Tuning a three-helix minibinder against a DUF3168 protein

The target was a DUF3168 domain-containing protein from Pseudomonadota, possibly just one domain of the full protein. The binding site spanned a set of strands, bearing both hydrophobic and charged side chains, and the loops beside them.

Target sequence: MRIYQALYRYTQAEPSISSVVGNRVYDIHAEQARATKYPALVIEAIDDIPFHSIGAAPTATRRPVNIYCMATGNSKAAEDLGDTIYDAVINQQAAITAASGLTVRSTHLNGRRIEYEETLETNEKLYAVILEFDFIHDYD

Starting binder, 64 residues: MKREDALRLIFAFFHSVKIIEENVNDPDKVEKAIRKYAEKYSGGDPELEEEIMRNLRGYWRELQ

Modelled complex:
């Protein structure tokens, strides 16, 4: 199972997340990364760094994942969503494993930042809180 | 995809979605918007520009 699929299942099984974003959880690597309504999550899995056993194929990997917590209007909405995602993910590997079936061994946050974009054409502002996680998980 | 490419794609969609939805049946206006935002958010990377255009054209197609 790919980490995106596991995280999607978890986001739908965890009420603190699904009550805010519903099913608006997207994979950046899909041909159509389409957050068209907000609030929403975009998940960016990055190339992994495998752990190797001596004389065997790797059984676990370190996978960087960026989660983009997006909301329109004001930065507080995006920051609150970011706090919600952080609380739901950090140290919650057992819950993620149970909801998804992918064995997640640990979660770690490497960074958090906020970006925003405003267009004068629509007078809309989009804020994205970016959570830079590492997941240690088994190969599926 | 490069580290900043994901954010560039996200913002290109943010700017483009309403224009595409409001002008679904005006292909000149939609194509002009797609090219504008793909170029603007590509960061000078032709592979990212093409990826943004594919994603926006795909959305436009789904609305038709």
């Amino acid at each position: 199972m790919r980490i995106y699929q596991a995280l999607y299942r978890y986001t739908q099984a965890e009420p603190s997340i699904s009550s805010v974003v519903g099913n608006r959880v997207y994979d950046i690597h899909a041909e159509q990364a389409r957050a068209t309504k907000y609030p929403a999550l975009v998940i960016e899995a990055i190339d992994d760094i495998p752990f190797h056993s001596i004389g065997a194929a790797p059984t676990a990997t370190r996978r960087p994942v960026n989660i983009y917590c997006m909301a329109t209007g004001n930065s507080k909405a995006a920051e609150d969503l970011g706090d919600t995602i952080y609380d739901a993910v950090i140290n919650q590997q057992a819950a993620i494993t149970a909801a998804s079936g992918l064995t997640v061994r640990s979660t770690h946050l490497n960074g958090r930042r906020i970006e925003y974009e405003e267009t004068l054409e629509t007078n809309e502002k989009l804020y994205a809180v970016i959570l830079e996680f590492d997941f240690i998980h088994d190969y599926d | 995809m490069k580290r900043e490419d994901a954010l560039r794609l996200i913002f290109a969609f943010f700017h483009s979605v309403k224009i595409i939805e409001e002008n679904v049946n005006d292909p000149d206006k939609v194509e002009k918007a797609i090219r504008k935002y793909a170029e603007k958010y590509s960061g000078g990377d032709p592979e990212l520009e093409e990826e943004i255009m594919r994603n926006l054209r795909g959305y436009w197609r789904e609305l038709q």

All structures and changes in binding described here were computed, and none was observed in an experiment. A script chose the mutations, applying each set to the current lead, the best design up to that point.

The first design was R3Q, in the binder's first helix. With it, the target was predicted to be held about as tightly as before. Arginine had formed a salt bridge with the target's E132, and glutamine hydrogen bonded to the same residue, so a neutral polar partner apparently served as well as a charged one. The starting binder remained the lead.

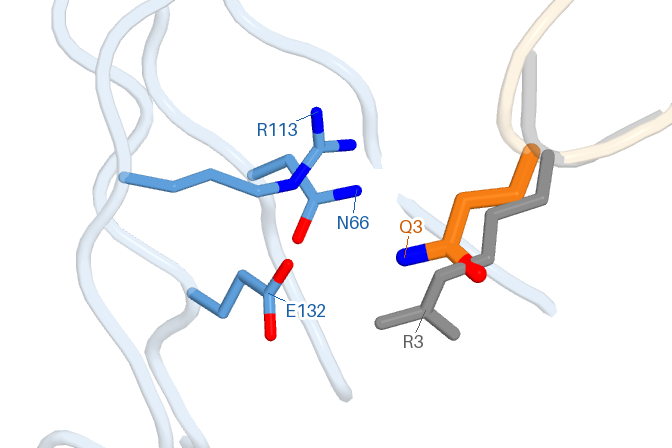
R3Q near the target's N66, R113 and E132, with the old side chain in gray, the new one in orange and target residues in blue. Dashes in these pictures mark polar contacts in a single prediction; the discussion ignores those that don't recur across predictions.

For H15D, K40R and N55H, one in each helix, the predicted binding outlook was positive. H15 had hydrogen bonded to the target's E117, whereas aspartate reached the backbone of target L120 and stayed against T119. K40 had lacked a steady partner, but arginine formed a salt bridge with target E117, hydrogen bonded to the E118 backbone and rested against L120. Position 55 only grazed the target either way. Arginine plausibly suited this acidic stretch, though the three mutations could not be separated. All were carried forward.

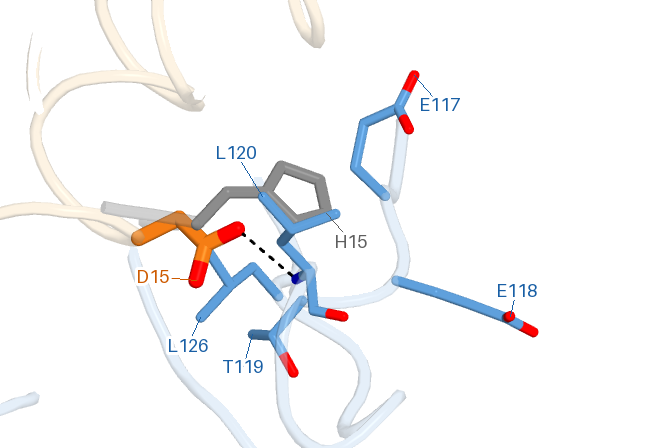
H15D beside target residues E117, E118, T119, L120 and L126.

Under F13M and D15F in the first helix and R40S in the second, computed affinity fell steeply. Methionine gave up F13's contact with the target's A33 and A35. Phenylalanine at 15 spread over target E117 to T119 and L126 but could not hydrogen bond to the L120 backbone, while serine at 40 kept only the L120 contact. The added hydrophobic surface apparently did not make up for what was lost, and the lead stayed.

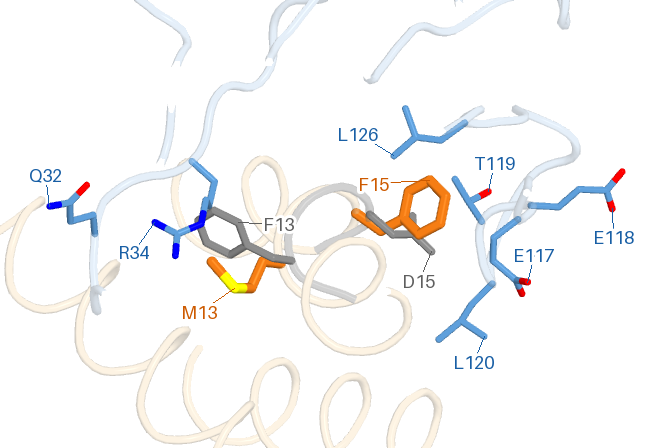
D15F and F13M with target residues Q32, R34, E117 to L120 and L126.

Predicted affinity after F11K and F14M in the first helix and Y41K in the second stood far below that of the current lead. The binder's F11 had lain across the target's M70, E115 to E117, L126 and A128, F14 had nestled among A35, Y38, A40, V42 and M70, and Y41 had leaned on E117. The variant could not be placed reliably, so its contacts were unknown. Removing three aromatic rings, and putting a charge into a largely hydrophobic patch, was a likely cause.

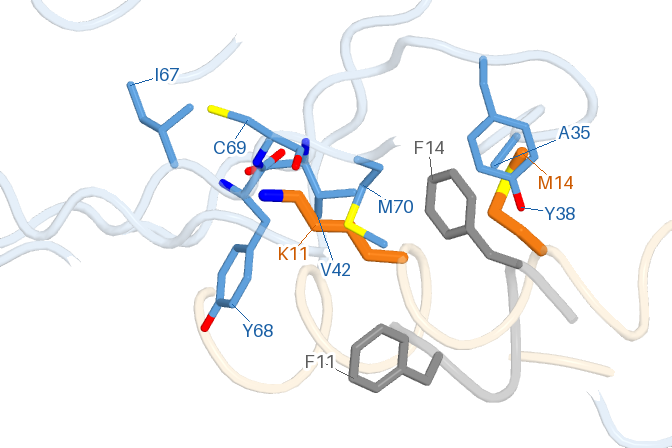
F14M and F11K laid onto the earlier design's pose, near target residues including A35, Y38, V42, Y68 and M70.

With F14Y alone, the target was predicted to be held more weakly. The first-helix ring left its position by the target's A40, V42 and M70 and settled against Y38, T72, T119 and L126, gaining a hydrogen bond to the E124 backbone. The binder's F11 also lost touch with target M70 and A128. The hydroxyl probably fitted poorly in the hydrophobic site, and its new bond did not repay the move. Phenylalanine stayed.

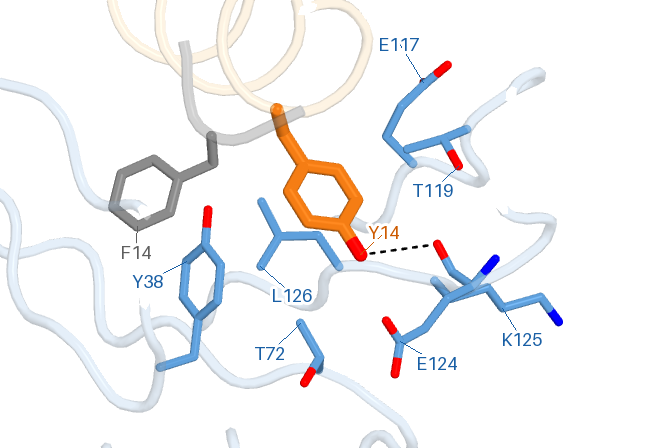
F14Y among target residues including Y38, T72, T119, E124 and L126.

For E62D, in the third helix, the computed outlook was neutral. Glutamate had rested against the target's Q32, and the shorter aspartate merely brushed the loop from E31 to A33. That suggested the glutamate's contact had been worth little. The lead was unchanged.

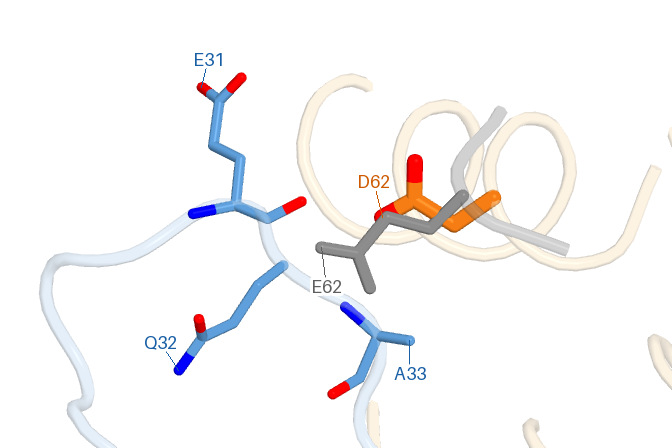
E62D beside the target's E31, Q32 and A33.

Under R40D, in the second helix, predicted affinity went down. Aspartate still touched the target's L120, but the salt bridge to E117 and the hydrogen bond to the E118 backbone were gone. A short acid could replace neither, and it brought negative charge toward a glutamate-rich strand. As a single mutation, this gave direct support for keeping arginine.

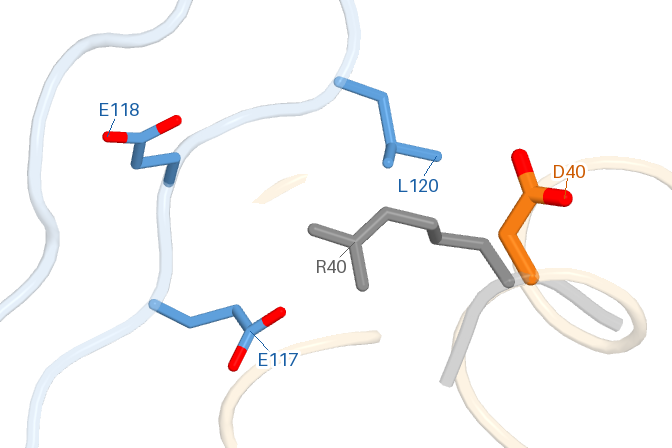
R40D next to the target's E117, E118 and L120.

Modelled affinity after L7R, I10E and V17Y, all in the first helix, stood far below the lead's. L7 had lain against the target's Y68 and E115, I10 against I28, V42, Y68 and M70, and V17 against T36. No trustworthy arrangement of the complex emerged. Charges are costly to bury, so those at 7 and 10 were natural suspects, although the bulkier residue at 17 may have contributed.

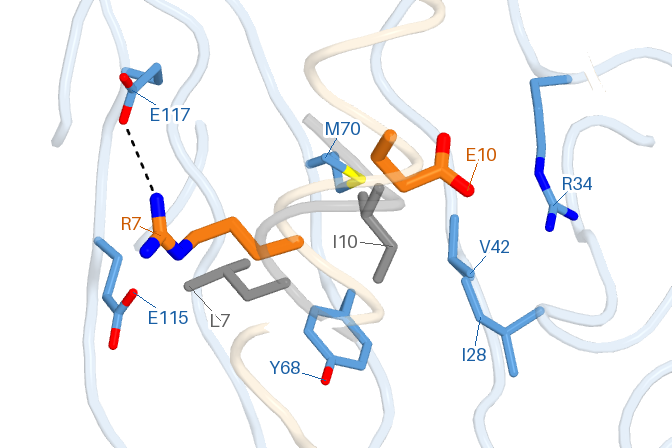
I10E and L7R with target residues including I28, V42, Y68, M70 and E115.

With A6F, F11K and F14A, again in the first helix, the target was expected to be held much more weakly. The binder's A6 had only skimmed target I28, E44 and Y68, while F11 and F14 had flanked M70. The model could not settle on a binding position for the variant. A new ring at 6 seemingly could not compensate for removing the two central ones, and may itself have been too large.

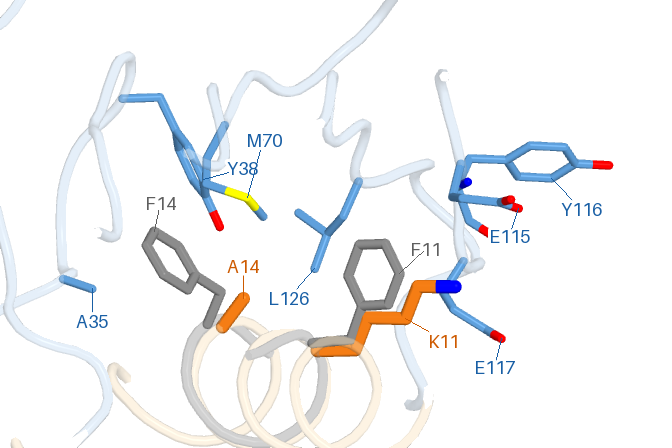
F11K and F14A laid onto the earlier design's pose, near target residues including Y38, M70, E115 to E117 and L126.

For F11N and F13M in the first helix and Y37K in the second, the predicted outlook was strongly negative. The mutations removed the rings that had met the target's strands around M70, its loop at A33 and A35, and its L120, respectively. Once more the binder's placement was uncertain. Every design with a polar residue at 11 had fared badly, which was consistent with a need for hydrophobic bulk, but each had carried other mutations too.

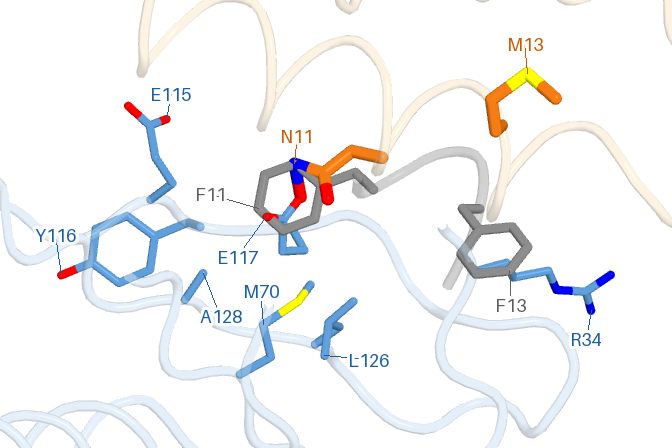
F11N and F13M with target residues including R34, M70, E115 to E117, L126 and A128.

Under L9M and D15S in the first helix and Y59E in the third, computed affinity held steady. Position 9 just brushed the target's I28 before and after. Serine at 15 lost the hydrogen bond to the target's L120 backbone. Glutamate at 59 traded tyrosine's contact with target R34 for a hydrogen bond to its backbone and contacts with Q32 and A33, and the binder's Y37 gained a hydrogen bond to target E121. Gains and losses may have cancelled, and none of the mutations was kept.

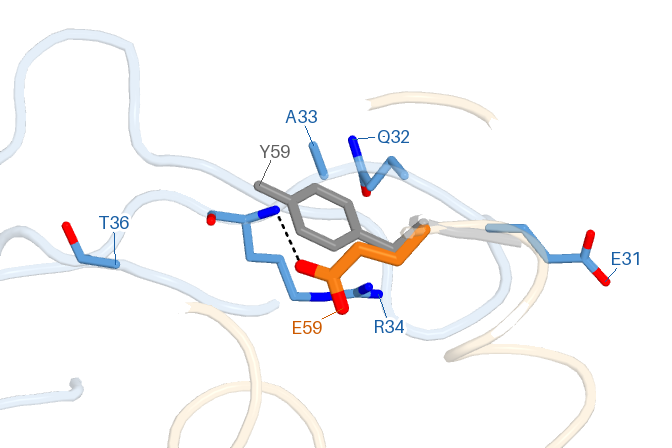
Y59E beside the target's E31 to R34 and T36.

Predicted affinity after E62N stood above that of the current lead. Where this third-helix glutamate had simply touched the target's Q32, asparagine hydrogen bonded to the Q32 backbone and met A33. Aspartate, of almost the same size, had made no difference, so shortening alone was an unlikely explanation. The amide probably helped because it could donate a hydrogen bond and carried no charge near target E31. This design became the lead.

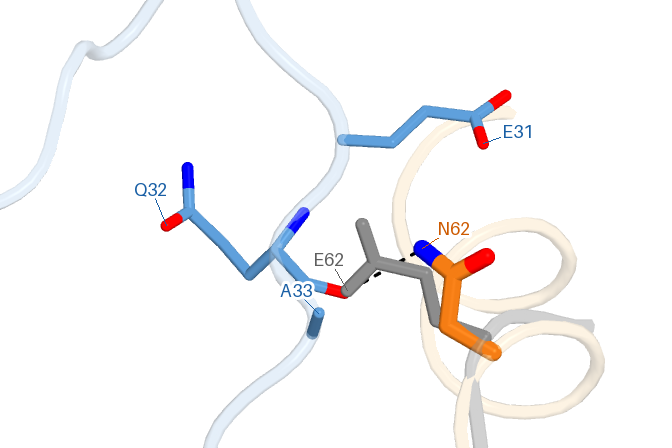
E62N against the target's E31, Q32 and A33.

With D15H, R40K and N62E, which restored one starting residue in each helix, the target was predicted to be held far more weakly. Histidine returned to the target's E117 and abandoned the L120 backbone, lysine found no stable partner, and glutamate lost the bond to the Q32 backbone. The binder still had H55, which suggested that N55H could not sustain the earlier gains by itself. The reversions were discarded.

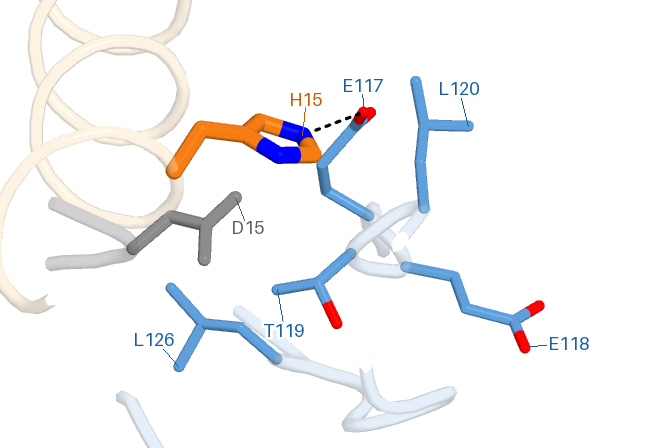
D15H near the target's E117 to L120 and L126.

For D15E, in the first helix, the computed outlook was strongly negative. Glutamate kept the same charge and still touched the target's T119, but it lost the hydrogen bond to the L120 backbone. Serine had lost that bond too without an overall penalty, albeit alongside other mutations, so the bond was probably not the whole story. A longer acid may have fitted badly so close to the target's glutamates. Aspartate stayed.

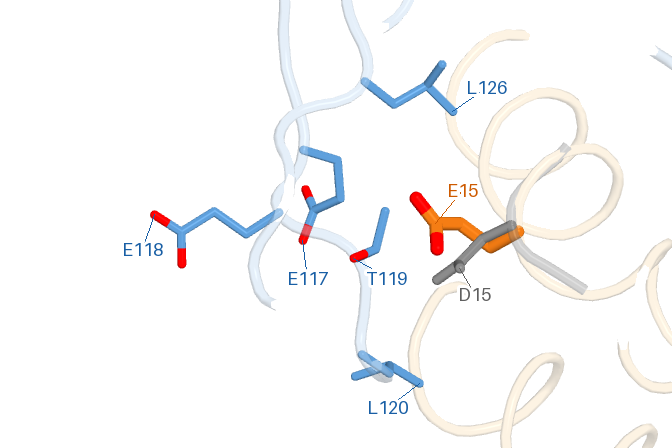
D15E near the target's E117 to L120 and L126.

Under R3Q and F13W in the first helix and Y59F in the third, predicted affinity went up. R3 had paired with the target's E132 but also sat near the like-charged R113, whereas glutamine hydrogen bonded to both. Tryptophan kept F13's contacts with target Q32 and T36 and extended to Y26. F59 still lay along target Q32, R34 and A35, without tyrosine's hydrogen bond to the A35 backbone. Relief of repulsion and a broader ring were both plausible contributors, though R3Q alone had been neutral in the starting binder. All three entered the lead.

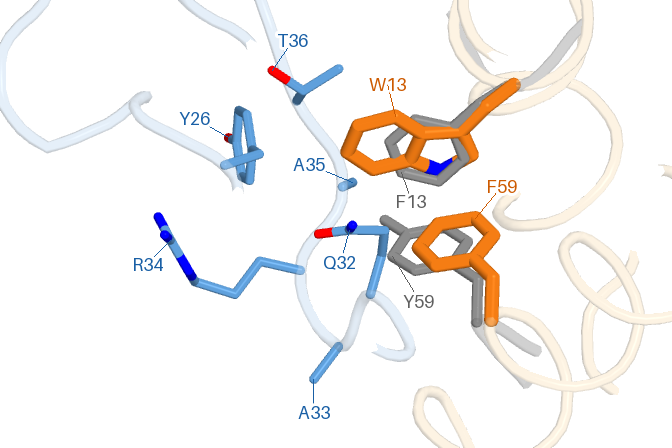
Y59F and F13W with the target's Y26 and Q32 to T36.

Modelled affinity after V17L, Y37M and H55T, one per helix, stood far below the lead's. Leucine lost valine's contact with the target's A35 and hardly reached T36. Methionine still met target L120, while threonine let go of Q32. Elsewhere, the binder's K36 lost a salt bridge to target E121, and W13 and F59 each lost a loop contact. The fit seemed to have loosened on both sides of the site, and the set was dropped.

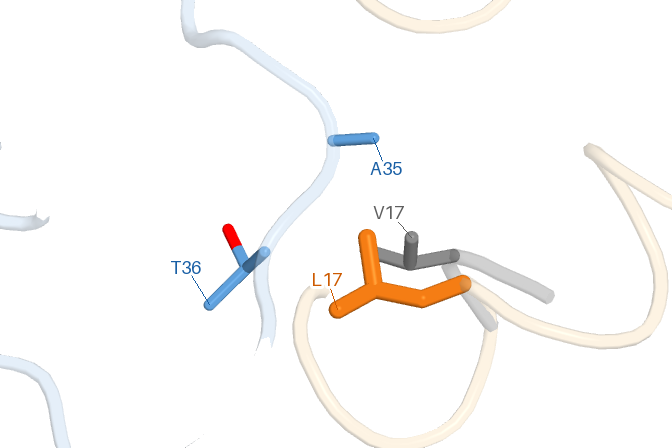
V17L beside the target's A35 and T36.

With L7F, Y37E and N62Y, also one per helix, the target was predicted to be held much more weakly. Phenylalanine at 7 kept the target's E115 but lost Y68 and I130, and the nearby binder residue Q3 lost both hydrogen bonds. Glutamate at 37 still touched target L120, bringing an acid to an acidic region. Tyrosine at 62 touched target Q32 without bonding to its backbone. Any of these could have contributed, and the lead stayed.

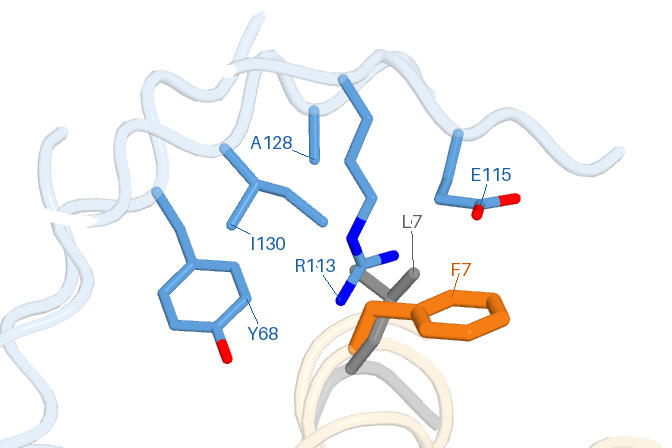
L7F among the target's Y68, R113, E115, A128 and I130.

The best design overall therefore carried R3Q, F13W, H15D, K40R, N55H, Y59F and E62N. It was predicted to bind far better than the starting binder, with a confidently modelled interface.

Final binder: MKQEDALRLIFAWFDSVKIIEENVNDPDKVEKAIRKYAERYSGGDPELEEEIMRHLRGFWRNLQ

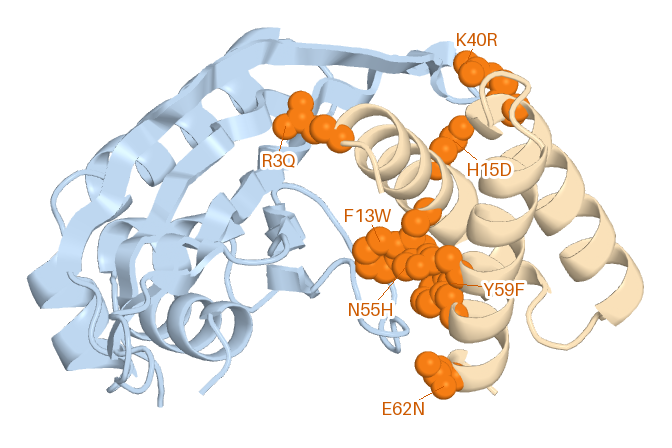
The final complex, with the target in pale blue, the binder in pale orange and side chains that differ from the start as orange spheres.

Taken together, the predictions favored a hydrophobic first-helix face, with the binder's L7, I10, F11 and F14 covering the target's strands around V42, Y68 and M70. They disfavored a hydroxyl at 14 and, on evidence from combined mutations only, charged or polar residues at the other three positions. The target's loop from Q32 to T36 was best served by the binder's V17 and aromatic rings at 13 and 59, though those preferences also rested on grouped changes.

Around that core, the predictions favored specific polar partners: arginine at binder position 40 for the target's E117 and E118, a short aspartate at 15 for the L120 backbone, and asparagine at 62 for the Q32 backbone. Glutamine at 3 fitted between target R113 and E132, with no proven benefit of its own. The clearest things to avoid were aspartate at 40, glutamate at 15, and stripping the aromatic rings from the center of the interface.